Student: Which surface of the target, a bacterial ribonuclease HII, does this nanobody cover?

Tutor: A patch of helices and strand, with some loop at the edges. The structures and outcomes we discuss are all computed predictions of the interface, not measurements.

Student: Here is the target: MATYEEKARRQGYKLVAGVDEAGRGPLAGPVVAAACILPPRFRVPGVNDSKKLTPQKRAQLFQEITTHPKVIYGVGIVATEIIDTINILQATIQAMLDAVNQLSSQPQALLVDGLQLPHPVIPCQKLIHGDSLSLCIAAASIIAKETRDRLMVELDQQWPAYGFAQHKGYGTQQHLDALREHGPCPIHRKTFEPIKSMFAEALNCSIC

And the starting binder, numbered sequentially rather than by an antibody scheme: EVQLVESGGGLVQAGGSLRLSCVASGITISNSFLAWYRQPPGNERDWVATIIGNYILYADSVKGRFTVSRDNAKNTLYLQMNSLEPEDTATYYCWDSNRNIWGQGTLVTVSS

The two are predicted to dock like this:
Amino acid sequence: MATYEEKARRQGYKLVAGVDEAGRGPLAGPVVAAACILPPRFRVPGVNDSKKLTPQKRAQLFQEITTHPKVIYGVGIVATEIIDTINILQATIQAMLDAVNQLSSQPQALLVDGLQLPHPVIPCQKLIHGDSLSLCIAAASIIAKETRDRLMVELDQQWPAYGFAQHKGYGTQQHLDALREHGPCPIHRKTFEPIKSMFAEALNCSIC
Amino acid sequence: EVQLVESGGGLVQAGGSLRLSCVASGITISNSFLAWYRQPPGNERDWVATIIGNYILYADSVKGRFTVSRDNAKNTLYLQMNSLEPEDTATYYCWDSNRNIWGQGTLVTVSS
Repeated sequence: MATYEEKARRQGYKLVAGVDEAGRGPLAGPVVAAACILPPRFRVPGVNDSKKLTPQKRAQLFQEITTHPKVIYGVGIVATEIIDTINILQATIQAMLDAVNQLSSQPQALLVDGLQLPHPVIPCQKLIHGDSLSLCIAAASIIAKETRDRLMVELDQQWPAYGFAQHKGYGTQQHLDALREHGPCPIHRKTFEPIKSMFAEALNCSIC
Repeated sequence: EVQLVESGGGLVQAGGSLRLSCVASGITISNSFLAWYRQPPGNERDWVATIIGNYILYADSVKGRFTVSRDNAKNTLYLQMNSLEPEDTATYYCWDSNRNIWGQGTLVTVSS
């Protein structure tokens, strides 16, 4: 999985960051991105299988990665209000740029999962399914997902009727049932279906 | 050894202010997922606020009254508490989520 990092190193890029996000699809909560620079010969078992991790294993790997003395990482978080204002694609880009800006050392190249990142200075390479192909993207994916999941557990304490601790804001049947019963709460993405249509229906009734 | 040490608690009258500190040793907290929690007497530990990088999230019960900040040069997390109410009485803890490490707590008592 380090082949793309090694290619960048052969091109003269000594510090290469992997970038990935979590939370583009959910109906509620922020989008979170992470950027991660791994040391040479980084070896934490299971990082290369980021898509197949249990919650317990992901939490374990998150701790191992983020407390490793030679790992450099950054996190960017964009809230629902901004997502509704600039759309989910632009919010994801902003979260990714914020994550890169939080790195304590500036990378010379970025490997980005599934998205063309318009960084003004640093060269970027998009990798489709990059979390399966690049170790630094896989590490960033773990950081982004675990960070977002922990935030959703905290947000569940504020709005416990929706099940955010379980479904993390995704459109499960539990979540949709809660939306029908209670209506949307402040962290619901008002521009996403079905929430967008719920607001349109309420406005039409008010006018009638 | 990694430690978090809270300080700044005490007795204050309703409407008053306190600033809590959480000093980290044995680690650098600049990129850590950090939080404040509180435990009212005889109750469970409640979430107060979280800081990750420049992102800050507050519980509704403290929003507008409490402010979290971090001083990376001093390796210290702060909680500025204004407009204190008797229901803010609790032991306040800082937490490093990355390492799952808690401080010992500092008691805040708000009298009416």

Taking that as the parent, how does the N100E candidate bind?

Tutor: It is predicted to bind far more tightly. Asn100 in CDR3 has no steady contact, whereas Glu100 forms a salt bridge with the target's Arg150, a natural partner for an acid. The binder's Phe33 also gains packing against Leu151 and Glu154, and its Arg99 a backbone hydrogen bond to Gln63. This becomes the parent.

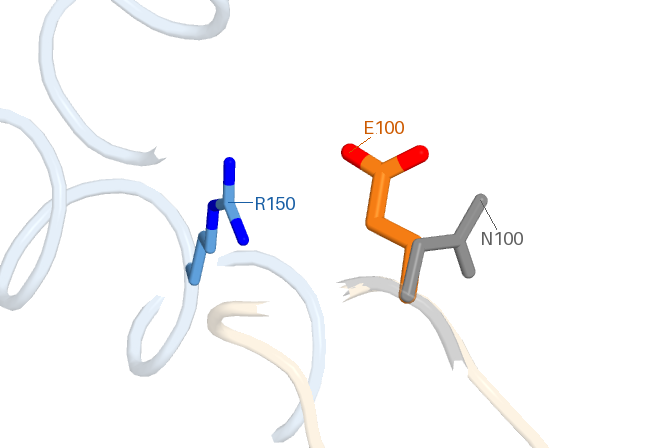
N100E beside the target's Arg150, with the old side chain gray, the new one orange and target residues blue. Only one of the repeated predictions is pictured each time, with dashes for its possible hydrogen bonds; the text counts only contacts that most of the models share.

Student: Imagine the parent with A35G+T50V. How would affinity compare?

Tutor: Predicted affinity is lower. In CDR2, Thr50 hydrogen-bonds to the target's Glu154; valine lacks the hydroxyl and only grazes Leu151. Gly35 in CDR1 gives up alanine's faint touch on Glu154. The binder's Tyr37 picks up a bond to Glu154, but the Glu100 salt bridge disappears. The parent stays.

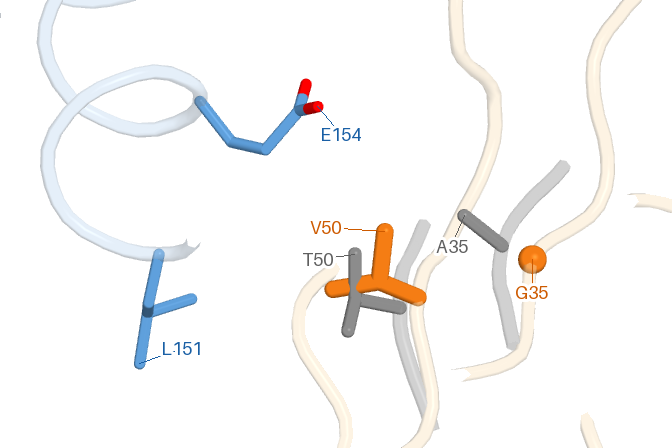
T50V and A35G with the target's Leu151 and Glu154.

Student: True or false: F33I+G53E changes binding very little.

Tutor: False; modelled binding deteriorates sharply. Phe33 in CDR1 lies against the target's Thr147, Arg150, Leu151 and Glu154. Of these, isoleucine keeps only Thr147, while adding Phe62. Glu53 in CDR2 gains packing on Val75 and Gln102, yet the Glu100 salt bridge is lost. A branched side chain may fit position 33 poorly, though either mutation could be responsible.

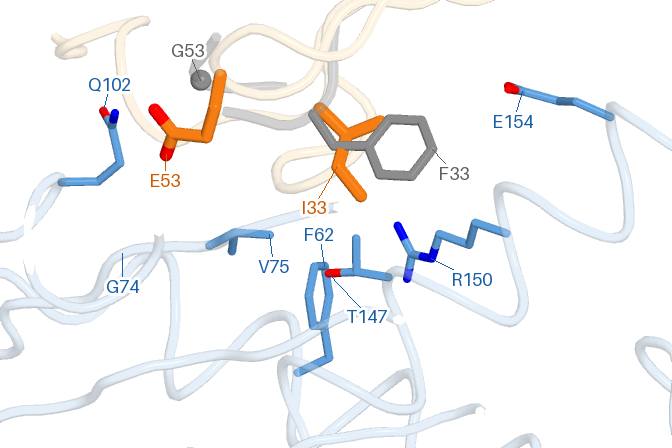
F33I and G53E among target residues including Phe62, Val75, Gln102, Thr147 and Arg150.

Student: What does G53T+N54S do?

Tutor: It erodes predicted binding. Both original CDR2 residues merely brush the target's Gln102. Thr53 now rests on Val75, and Ser54 has no steady partner. The cost seems to lie farther away: the binder's Asp60 lets go of Gln158, and Glu100 of Arg150.

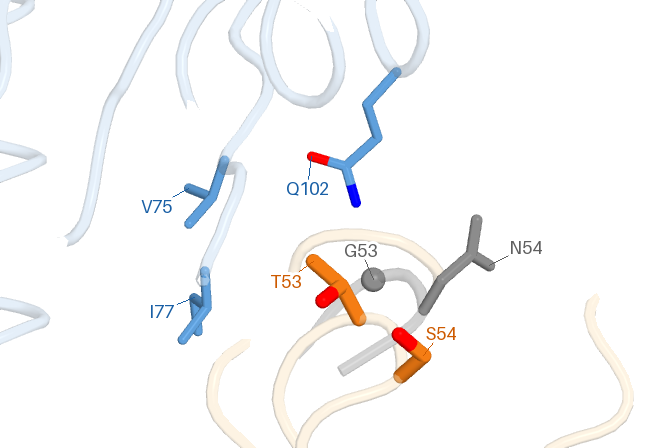
G53T and N54S near the target's Val75, Ile77 and Gln102.

Student: Describe how F33P binds compared with the parent.

Tutor: Far more weakly, by prediction, and no reliable binding arrangement emerges. Proline removes the ring that covers the target's helix around Arg150 and Leu151. It also constrains the backbone and lacks an amide hydrogen, so it may distort CDR1.

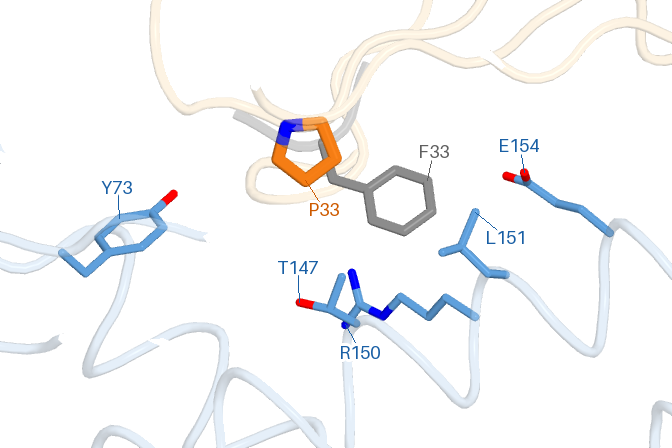
F33P with the target's Tyr73, Thr147, Arg150, Leu151 and Glu154.

Student: Suppose the only differences are A35E+S97G. What happens to affinity?

Tutor: Computed affinity is much lower, and the binder's placement is too uncertain to read new contacts. In the parent, Ser97 in CDR3 holds the target's Arg150 through side-chain and backbone hydrogen bonds. Glycine removes the hydroxyl, while Glu35 would put an acid near the target's acidic Glu154. Either could hurt.

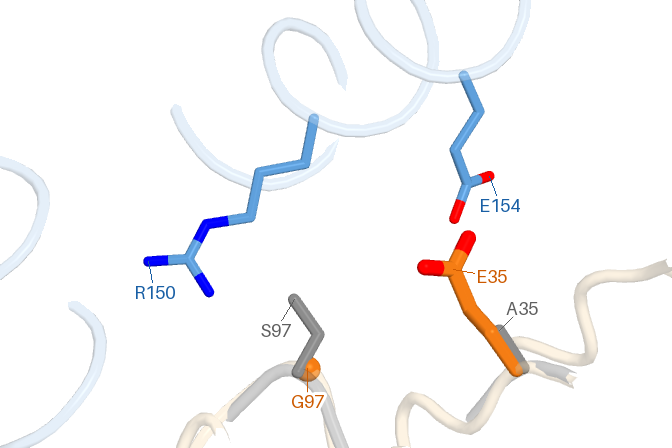
S97G and A35E laid onto the parent's pose, with the target's Arg150 and Glu154.

Student: True or false: N98S+R99H makes little difference.

Tutor: False; predicted binding falls steeply. Asn98 in CDR3 packs against the target's Phe62 and hydrogen-bonds to Thr66 and Tyr73. The shorter serine keeps only Thr66. His99 retains arginine's packing on Thr67 but loses the backbone bond to Gln63. Together they appear to loosen this loop's hold.

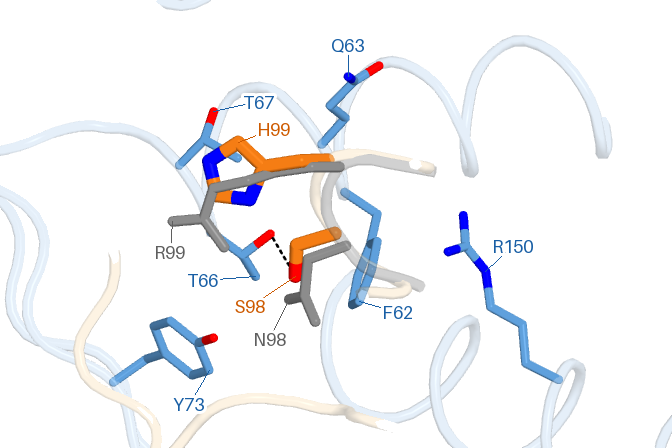
N98S and R99H with the target's Phe62, Gln63, Thr66, Thr67 and Tyr73.

Student: Briefly, how does S30R+Y55F change binding?

Tutor: It boosts binding in the prediction. Ser30 in CDR1 has no steady contact, while the longer arginine reaches the target's Ser104. Phe55 in CDR2 sits against Ile77 and Leu151 just as tyrosine does, so that greasy patch apparently needs no hydroxyl. We cannot divide the credit, and both mutations pass into the new parent.

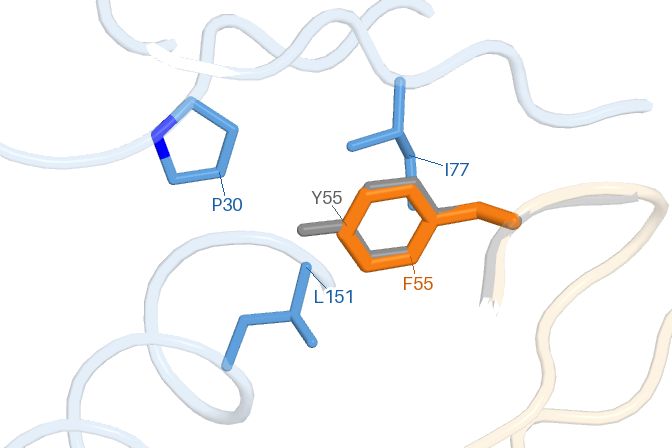
Y55F beside the target's Pro30, Ile77 and Leu151.

Student: How does F33Y+I52E bind next to that parent?

Tutor: It is expected to bind far more weakly, with no trustworthy pose. Ile52 in CDR2 normally nestles among the target's Val75, Ile77 and Leu151, where burying a charge would probably be costly. Tyr33 also adds a hydroxyl to a ring already in close contact, and its share of the harm is unknown.

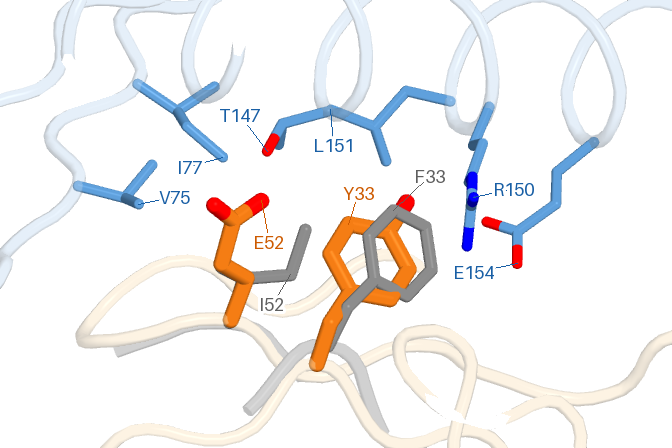
F33Y and I52E laid onto the parent's pose, with target residues including Val75, Ile77, Arg150 and Leu151.

Student: Picture a version with Y58W+R99K. Where does its affinity land?

Tutor: Far below the parent's, as modelled. Position 58 in CDR2 only skims the target's Gln158 with either ring. Lys99 keeps the charge and the Thr67 packing but loses the backbone bond to Gln63, and the binder's Asp60 detaches from Gln158. Even conservative swaps can come with lost backbone contacts.

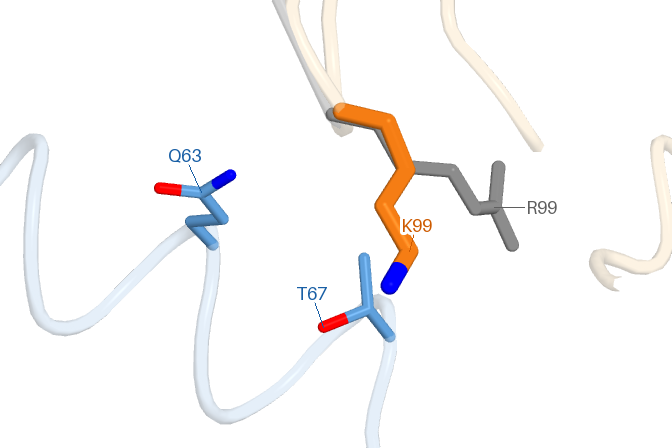
R99K with the target's Gln63 and Thr67.

Student: True or false: L57E changes binding very little.

Tutor: True, according to the prediction. Leu57 in CDR2 packs against the target's Leu155, which glutamate hardly reaches. Meanwhile the binder's framework Trp47 trades packing on Gln158 for a hydrogen bond to Glu154. Perhaps that compensates, or the leucine contact matters little. The parent keeps Leu57.

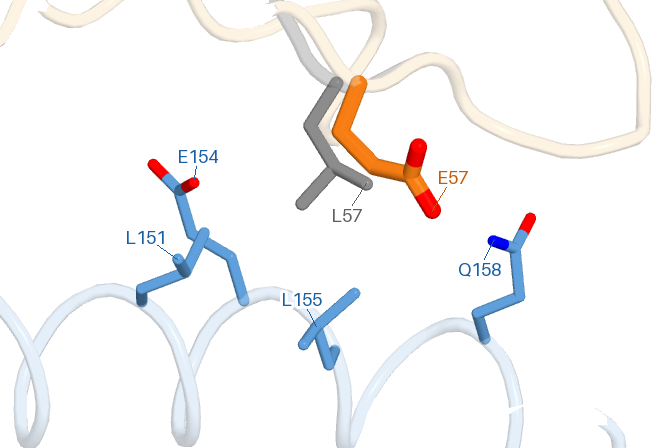
L57E with the target's Leu151, Glu154, Leu155 and Gln158.

Student: Sum up the effect of F55M+A59E.

Tutor: It badly erodes computed binding. Met55 keeps the ring's contacts with the target's Ile77 and Leu151 and adds Pro30, while Glu59 in CDR2 loses alanine's light touch on Gln158. Elsewhere, the binder's Trp47 stops packing on Glu154, and Ile52 on Val75, suggesting a less snug fit overall.

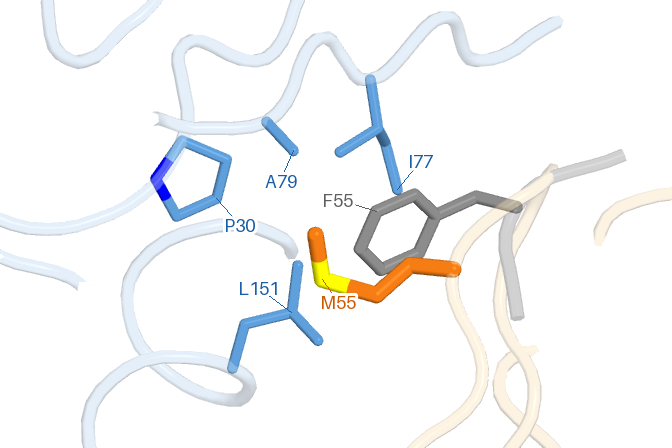
F55M with the target's Pro30, Ile77, Ala79 and Leu151.

Student: Describe the binding of the N98G candidate.

Tutor: It is predicted to be far weaker than the parent's. Glycine gives up the hydrogen bonds to the target's Thr66 and Tyr73 and only grazes Phe62, Gln63 and Arg150. Neighboring Arg99 loses its bond to Gln63 too. This single mutation suggests that Asn98 both grips the target and steadies CDR3.

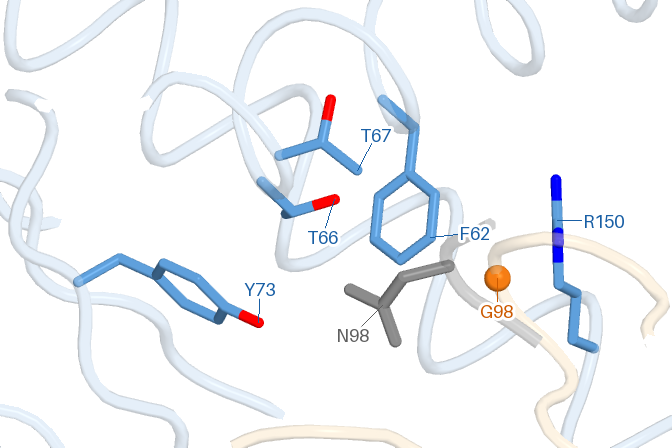
N98G with the target's Phe62, Thr66, Thr67, Tyr73 and Arg150.

Student: Imagine F33M+S97H. How would affinity compare?

Tutor: Predicted affinity is higher. His97 keeps serine's hydrogen bonds to the target's Arg150, packs against it and also bonds to Glu154; its ring can both donate and accept. Flexible Met33 still covers Thr147, Arg150 and Leu151, but not Glu154, which gains bonds from the binder's Tyr37 and Trp47. Although Phe55 slips off Leu151, Thr50 now packs there. Neither mutation is isolated, and the pair makes the new parent.

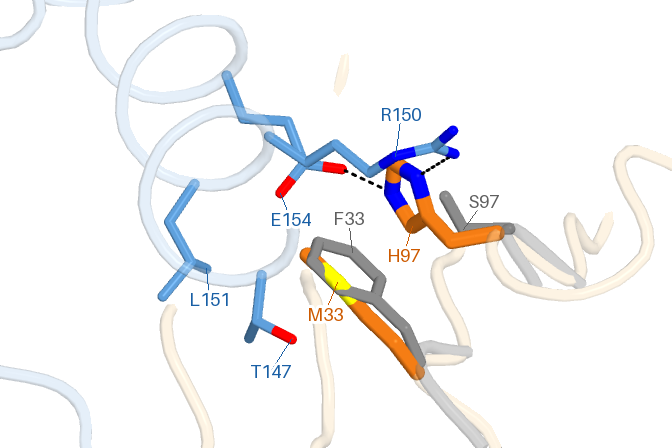
F33M and S97H with the target's Thr147, Arg150, Leu151 and Glu154.

Student: True or false: R30L+H97D leaves binding nearly unchanged.

Tutor: False; expected binding drops a long way. Asp97 forms a salt bridge with the target's Arg150 but loses histidine's packing there and its bond to Glu154, which an acid may repel. Leu30 loses what is by now only a faint arginine contact with Gln102 and Ser104. The binder's Met33 also leaves Thr147. A new salt bridge does not guarantee a gain.

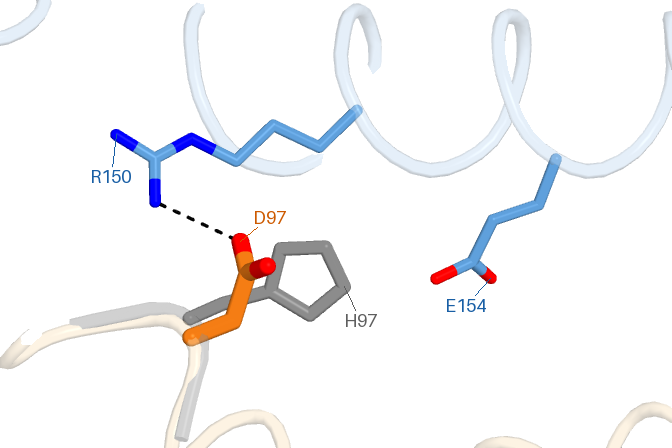
H97D with the target's Arg150 and Glu154.

Student: In short, what does N98Q+R99S do?

Tutor: It greatly erodes predicted binding. Gln98 keeps the target's Phe62 and Tyr73 and gains a backbone bond to Gln63, but its hydrogen bond to Thr66 becomes mere packing, perhaps because the amide reaches too far. Ser99 loses the Thr67 packing and scarcely meets Gln63. The parent stays.

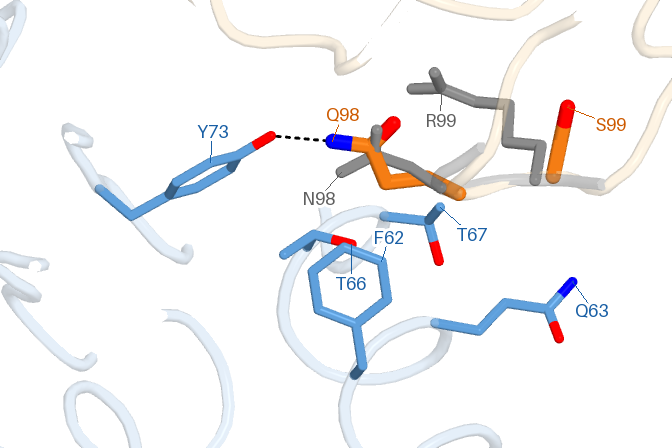
N98Q and R99S with the target's Phe62, Gln63, Thr66, Thr67 and Tyr73.

Student: Which design comes out best?

Tutor: The one carrying S30R+F33M+Y55F+S97H+N100E. It is predicted to bind far better than the start, with a confidently modelled interface.

Its sequence is: EVQLVESGGGLVQAGGSLRLSCVASGITIRNSMLAWYRQPPGNERDWVATIIGNFILYADSVKGRFTVSRDNAKNTLYLQMNSLEPEDTATYYCWDHNREIWGQGTLVTVSS

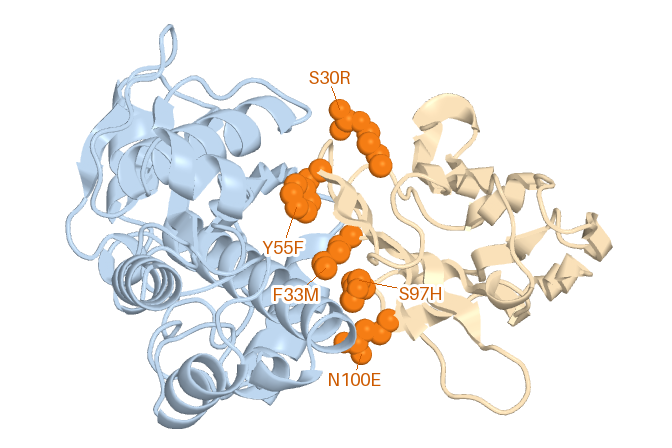
The whole final complex, target pale blue and binder pale orange, with side chains that differ from the start as orange spheres.

Student: So what does this target want from a binder?

Tutor: The predictions favor surrounding the target's Arg150 and Glu154 with complementary partners: an acid at binder position 100, histidine at 97, and hydrogen bonds from Tyr37, Trp47 and Thr50. They favor nonpolar side chains alongside, with methionine or phenylalanine at 33, isoleucine at 52 against Val75, Ile77 and Leu151, and an aromatic ring at 55. Asn98 suits Thr66 and Tyr73, and Arg99 is best retained, though it is only ever changed in pairs. Position 57 tolerates glutamate.

They disfavor proline at 33 and glycine at 98. On the less certain evidence of paired mutations, they also argue against acids at 35, 52 or 97, and against changes that cost Glu100 its salt bridge.